Biochemist: The starting design is a 66-residue minibinder: QKLSREERRAARERMLAEVQEKIREARERGEKPNPIVVLDEFGDPAYLVDELDENGGLFFWPLRVN

Its target is a HIT family protein from Methanosarcinales: MVWRGYTMESECIFCRIVDGEIPAVRVYEDGEHLAFLDTNPRSEGHVLAIPKEHIKTIDELGDEQTAKLFIVVKRIAEYLKQKMGVKGYNIVSNNGEIAGQVIPHVHIHIVPRYEGQRSSAGFELAFPVDAKAKRKVEESIEK

Computed backbone of the complex, before any changes:
């Protein structure tokens, strides 16, 4: 295990939010999870949902931990729809520096979408079709 | 005097459990829970508890404008 590949729990901004050292606007909390507003929101009500345990990426969570986290994400999305007139939402998780993860602590973005916003799919904006990969898939199907 | 990181986590766990119990007891009596105010990280009144989720988690509504 290499020190340079880790942020220690005491240095992790999300752990410090969980501990109450750094202020955040809390939306949801249980024994294992915390959700709070993103300070650089992509929309009104943009929430980050996190496990309280300091775990870097989703693939390092246990199966039960992963399932519980995503149930919490679902409940938060339902809450936002009920309370804020949210019409749709994106669920996004960046896992690993190459995927744009800046804070090495699992966090799930819940990005609300409202009536009158552009209908562009968040997925299509971030991830254009890879023509080479598409061709490989088509070749495999045609086999 | 400032609490340690471990002490702060334990205090929040106790607060969560206490709030959950108050809401469950009110519901068992067929009552709406009284409004419950929760303190922020600095000990100031900051949140109104809005809902108890079926998973036992709490949803908050901030008292301060933002």
């Amino acid at each position: 295990m290499v020190w340079r590949g880790y942020t220690m729990e005491s240095e992790c901004i999300f752990c410090r939010i969980v501990d109450g050292e750094i202020p955040a606007v809390r939306v949801y909390e249980d024994g294992e999870h915390l959700a709070f507003l993103d300070t650089n929101p992509r929309s009104e009500g943009h929430v980050l949902a996190i496990p309280k345990e300091h775990i870097k990426t989703i693939d390092e969570l246990g199966d039960e931990q992963t399932a519980k986290l995503f149930i919490v994400v679902k409940r938060i999305a339902e809450y936002l729809k009920q309370k804020m007139g949210v019409k749709g939402y994106n669920i996004v998780s960046n896992n690993g520096e190459i995927a744009g993860q800046v804070i090495p602590h699992v966090h799930i973005h819940i990005v609300p979408r409202y009536e009158g916003q552009r209908s562009s799919a968040g997925f299509e904006l971030a991830f254009p079709v890879d023509a080479k990969a598409k061709r490989k898939v088509e070749e495999s199907i045609e086999k | 005097q400032k609490l340690s990181r471990e002490e702060r986590r334990a205090a929040r766990e106790r607060m969560l459990a206490e709030v959950q119990e108050k809401i469950r007891e009110a519901r068992e009596r067929g009552e709406k829970p009284n409004p419950i105010v929760v303190l922020d990280e600095f000990g100031d009144p900051a949140y109104l508890v809005d809902e108890l989720d079926e998973n036992g988690g709490l949803f908050f509504w901030p008292l301060r404008v933002n």

How does the binder sit?

Structural biologist: Its third strand pairs with target strand residues V27 and E29. Arginines on its first helix meet acidic target residues, while an acidic binder loop faces the target helix carrying R75, Y79 and K83. All structures and binding effects here are computed, not measured.

Biochemist: The first mutant is D53Q/E54Y/F60Y. Binder D53 and E54 touch target R75, and F60 lies along target R26 to E29. Tighter or looser?

Structural biologist: Looser, by prediction, with no reliable placement on the target. Removing negative charge beside R75 could hurt, as could adding a hydroxyl to the ring, but the effects aren't separated.

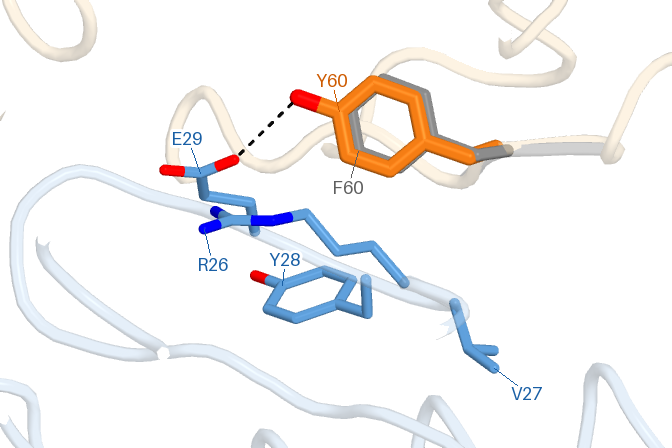
F60Y beside target R26 to E29, with the old side chain gray, the new one orange and target residues blue. In every panel, a dashed line is a polar contact in that particular model; only those that persist from model to model count as bonds in the text.

Biochemist: Binder E41 touches target G20 and salt-bridges R26, while Y47 hydrogen-bonds to the target backbone at A24 and R26. Is E41D/Y47M worth it?

Structural biologist: Not for binding; little change is expected, so the starting design stays. D41 keeps the bridge, touches target P23 and bonds to the A24 backbone, while M47 only grazes R26. Binder R8 and R9 also lose salt bridges. The aspartate's new contacts may offset these losses.

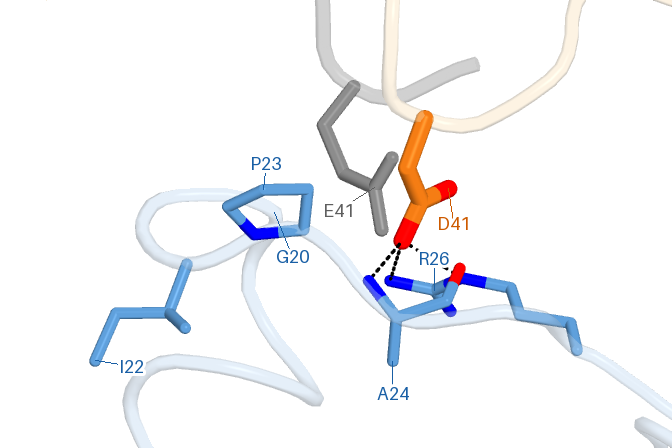
E41D near target G20, P23, A24 and R26.

Biochemist: Binder R5 pairs with the charges of target E9 and D19, and L58 bonds backbone to backbone with target E29. Any benefit from R5Y/L58Y?

Structural biologist: None. It's a large predicted liability, and the binder's position becomes uncertain. Tyrosine cannot replace arginine's charge, and a ring at 58 might disturb the strand pairing.

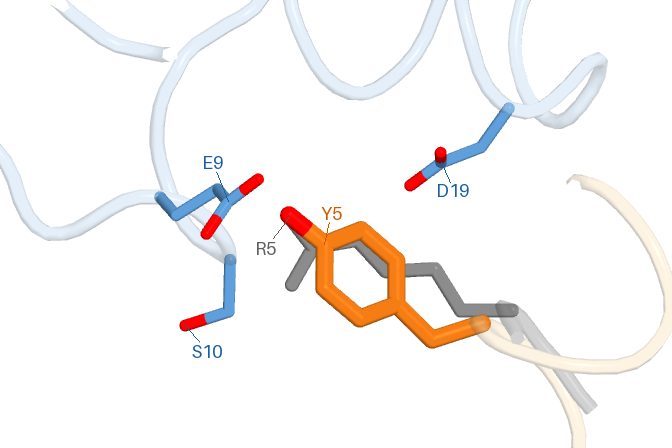
R5Y, laid onto the earlier design's pose, near target E9, S10 and D19.

Biochemist: Is R12M/Y47M/E51D harmful or helpful? Binder R12 bridges to target E29, Y47 bonds to the target backbone, and E51 meets target Y79 and K83.

Structural biologist: Very harmful in the prediction, with no dependable contacts to read. Losing the E29 bridge may matter, as may shortening the acid at 51 or having Y47M without E41D.

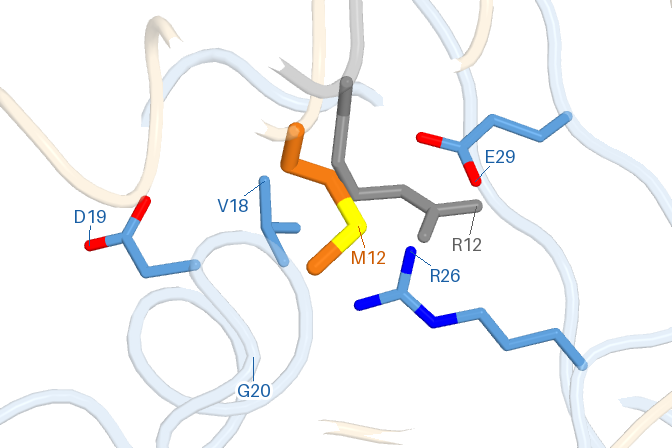
R12M near target D19, R26 and E29.

Biochemist: Binder E54 bridges to target R75, and F59 nestles among target Y28, R75, I76 and Y79. Tighter or looser after E54H/F59L?

Structural biologist: Looser binding is predicted, without a settled arrangement. Leucine may fill that largely hydrophobic patch less well, and histidine lacks glutamate's negative charge.

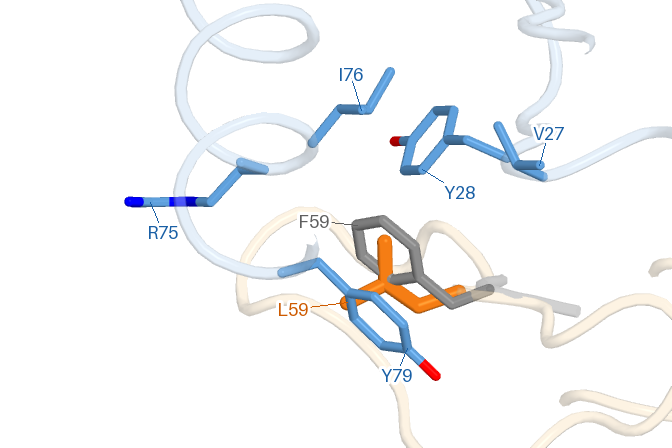
F59L among target Y28, R75, I76 and Y79.

Biochemist: What about E28A/V65E? Neither binder residue touches the target consistently. Worth it?

Structural biologist: Probably, yes. A gain is predicted, making this the running best. The new residues have no steady contacts either. Binder E41 now rests against target P23, but that hardly explains the gain.

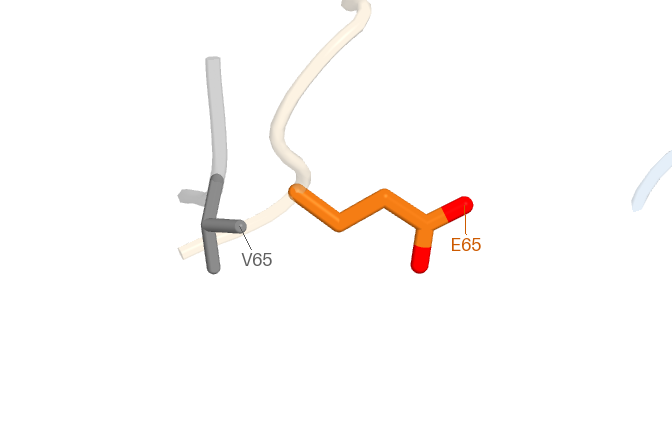
V65E, with no target residue near enough to draw.

Biochemist: Any benefit from adding L58F/F60I? The old residues pair with the backbone of target E29 and V27 respectively, and F60 lies against target R26 to E29.

Structural biologist: None; predicted binding falls sharply, and no clear docking emerges. Both replacements retain the backbone groups, so I suspect side-chain shape: more bulk at 58, or a branched chain replacing the flat ring at 60.

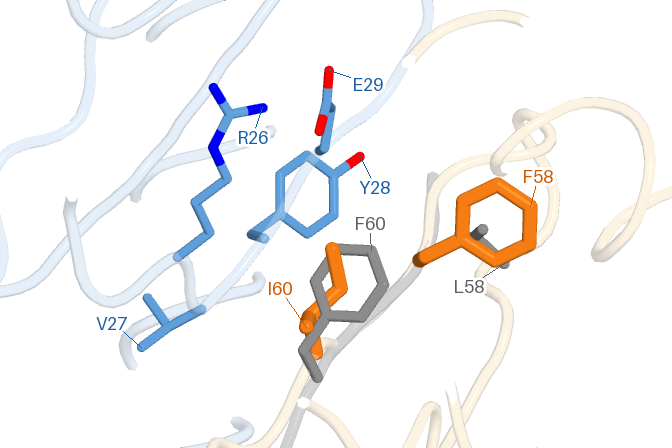
L58F/F60I beside target R26 to E29.

Biochemist: In the running best, E51 touches target Y79 and D53 touches target Y28. Is E51F/D53T harmful or helpful?

Structural biologist: Strongly harmful, the prediction says, and it can't place the binder with confidence. A less acidic loop may be a poorer match for target R75 and K83.

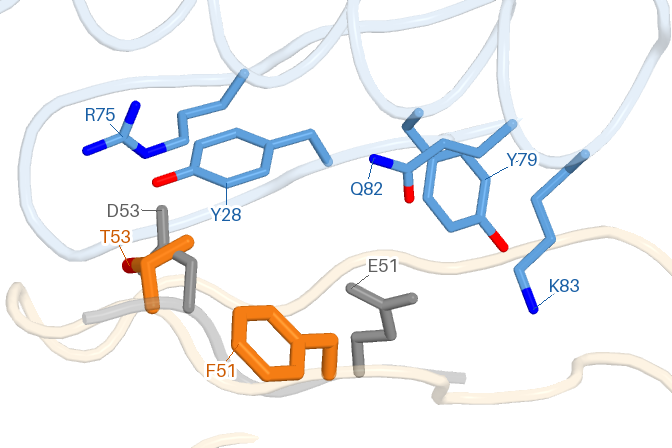
E51F/D53T near target Y28, R75, Y79 and K83.

Biochemist: Next is Q20R/D50S/R64K. Of those, only D50 has steady contacts, hydrogen-bonding to target Y79 and bridging to K83. Tighter or looser?

Structural biologist: Tighter, as modelled, so all three edits join the running best. S50 gives up those contacts, but binder E51 regains a bridge to K83. R20 brushes target E29, D30 and G31, and K64 has no regular partner. Positive charge near those target acids may help, though no edit can be credited alone.

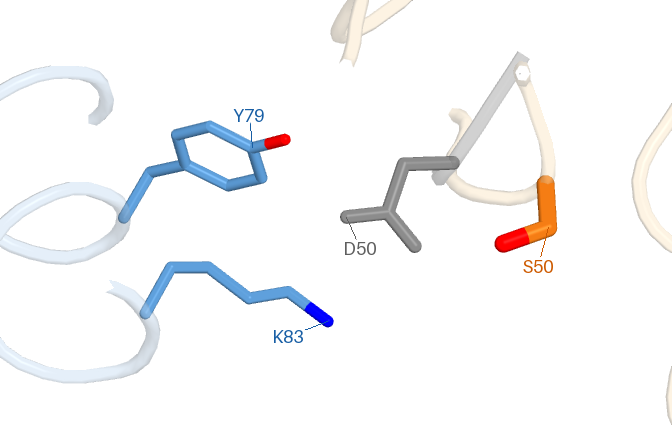
D50S near target Y79 and K83.

Biochemist: Binder R12 and L58 both engage target E29, and E54 bridges to target R75. Is R12N/E54K/L58F worth it?

Structural biologist: Probably not; binding is predicted to fall steeply, leaving the geometry unresolved. Neither salt bridge can survive these edits, and the new lysine may repel R75.

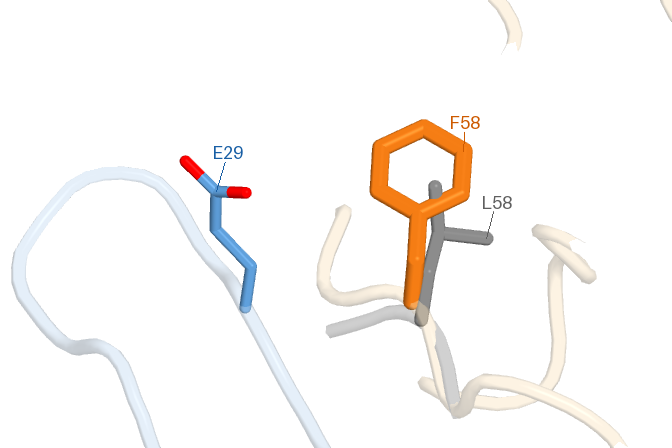
L58F beside target E29.

Biochemist: Any benefit from R5Y/Y47N/F60M? Binder R5 bridges to target D19, Y47 bonds to target A24 and R26, and F60 covers the target strand.

Structural biologist: None. It's a major computed liability, with no trustworthy fit. Removing a charge and two aromatic rings probably weakens several parts of the interface at once.

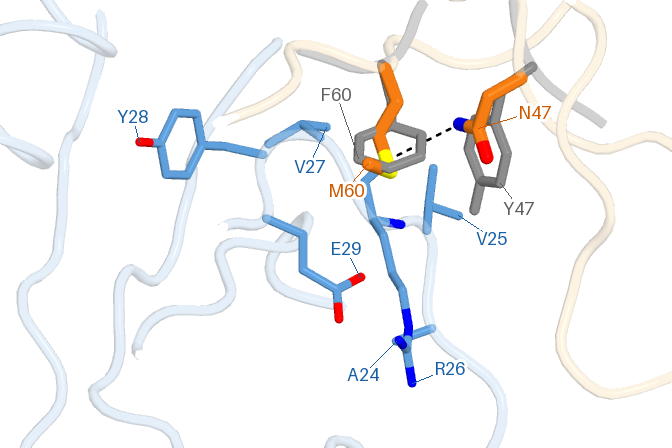
Y47N/F60M along target A24 to E29.

Biochemist: Binder D53 now hydrogen-bonds to target Y28 and bridges to R75, with F60 still on the target strand. Is D53Q/F60R harmful or helpful?

Structural biologist: It's expected to be very harmful. The new contacts are uncertain, but glutamine can't form that bridge, and arginine at 60 would put positive charge near target R26.

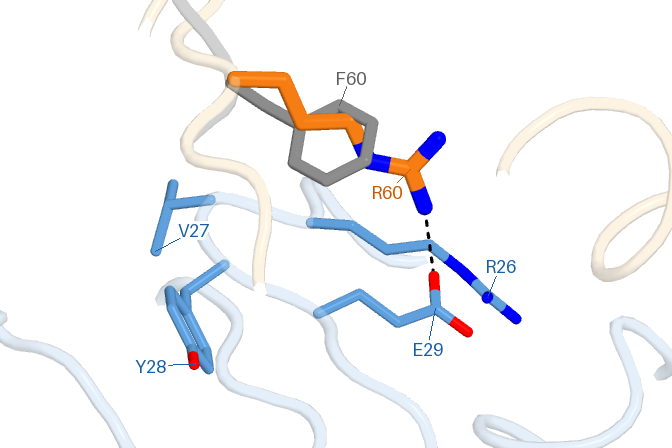
F60R beside target R26 to E29.

Biochemist: Tighter or looser after L58Y/F60W, at the positions pairing with target E29 and V27?

Structural biologist: Much looser in the prediction, with no convincing binding mode. Position 60 stays aromatic, but both side chains grow and may crowd the paired strands.

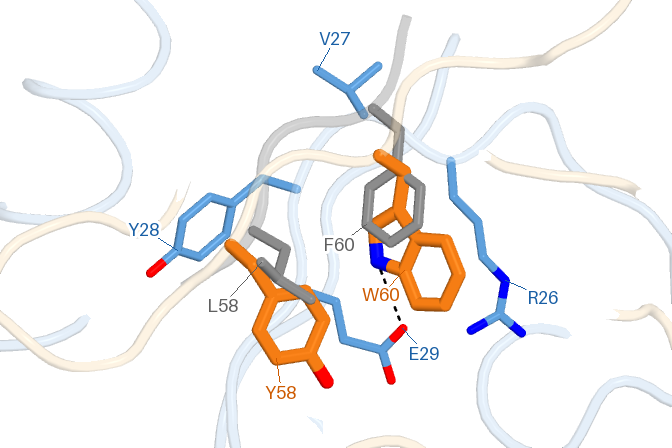
L58Y/F60W along target R26 to E29.

Biochemist: Consider R8L/F60I. Binder R8 hydrogen-bonds to the backbone of target D19, and F60 rests on target R26 to E29. Worth it?

Structural biologist: Probably not; a large drop is predicted, and the binder's placement is unclear. Leucine's side chain cannot donate that bond, and isoleucine may cover the strand poorly.

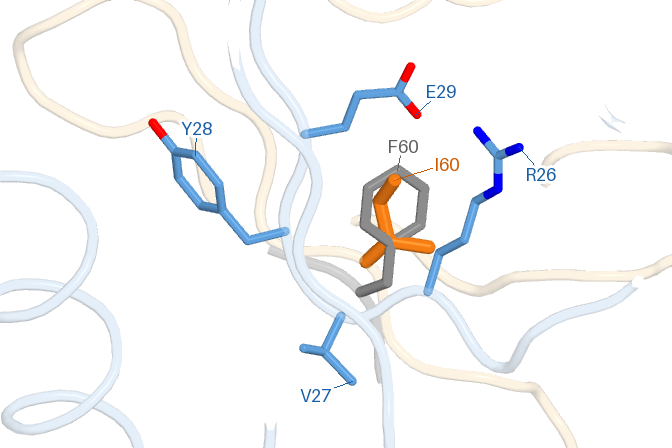
F60I beside target R26 to E29.

Biochemist: Binder R9 only skims target V18, D19 and K52, while F59 sits between target Y28 and the helix bearing Y79. Any benefit from R9E/F59L?

Structural biologist: None; the computed loss is large, and the complex is poorly defined. Glutamate may repel target D19, on top of any packing lost with the ring.

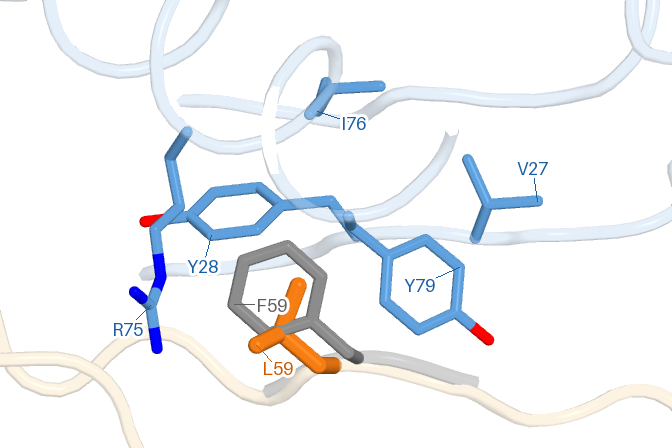
F59L among target Y28, R75, I76 and Y79.

Biochemist: Is E6A/L52M harmful or helpful? Neither binder residue has a lasting target contact.

Structural biologist: Helpful, according to the prediction, and it becomes the running best. A6 and M52 lack steady contacts too. Binder R8 now lies against target D19, but the reason for the gain is unclear.

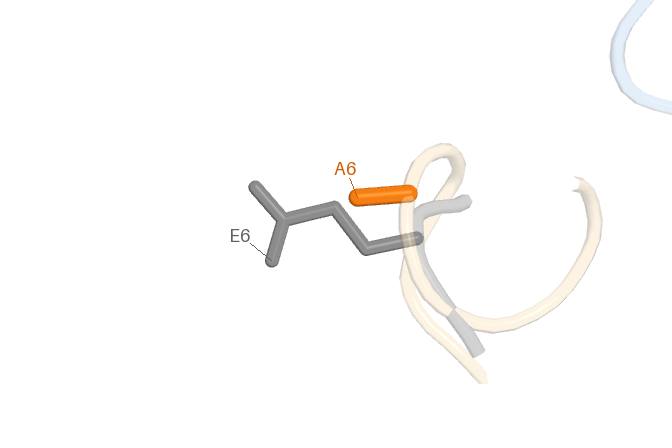
E6A, with no target residue close enough to show.

Biochemist: Binder R8 touches target D19, then, and W61 leans on target Y79, K83 and M84. Tighter or looser after R8F/W61V?

Structural biologist: Tighter binding is predicted, and both edits are kept. F8 lies against target D19 and G20, and binder R9 also settles against D19. V61 scarcely reaches target Y79, and binder E51 stops touching it. The new ring may suit the exposed backbone around glycine, or removing tryptophan may ease crowding.

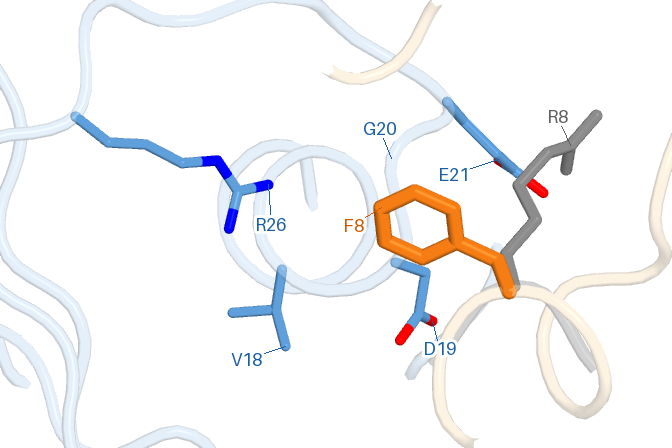
R8F near target V18 to E21 and R26.

Biochemist: Which design is best overall?

Structural biologist: The one carrying E6A/R8F/Q20R/E28A/D50S/L52M/W61V/R64K/V65E. Its interface is confidently modelled, and its predicted binding is far better than at the start: QKLSRAEFRAARERMLAEVREKIREARARGEKPNPIVVLDEFGDPAYLVSEMDENGGLFFVPLKEN

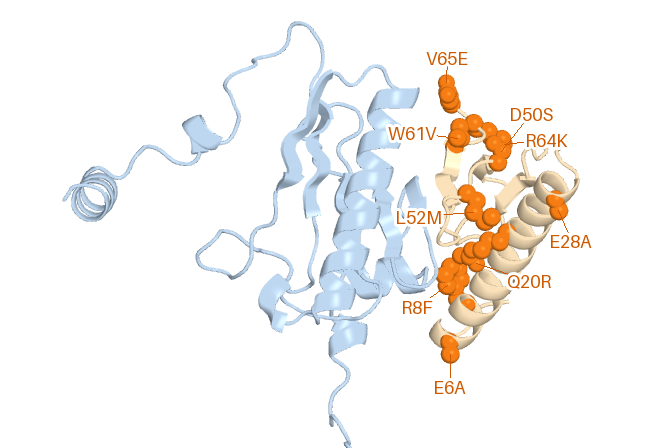
The final complex, with the target pale blue, the binder pale orange and side chains that differ from the start as orange spheres.

Biochemist: So what does this target want from a binder?

Structural biologist: The predictions favor a strand paired with target V27 and E29, with binder L58 and F60 making the backbone bonds and F59 filling the patch of target Y28, R75, I76 and Y79. Every mutant altering those three positions fares worse, though none carries just one edit.

Around that strand, they favor complementary charges: binder R5 and R9 by target D19, R12 by target E29, and acids at binder 41, 51 and 54 facing target R26, K83 and R75. Binder Y47 and D53 add hydrogen bonds, although losing Y47 is tolerated alongside E41D.

The predicted gains come from mutants edited outside the central strand residues, including one pairing phenylalanine at binder 8 with a smaller side chain at 61. The changes to avoid, on these predictions, are reshaping binder 58 to 60, removing the arginines at 5, 9 and 12, and stripping negative charge from 51, 53 and 54.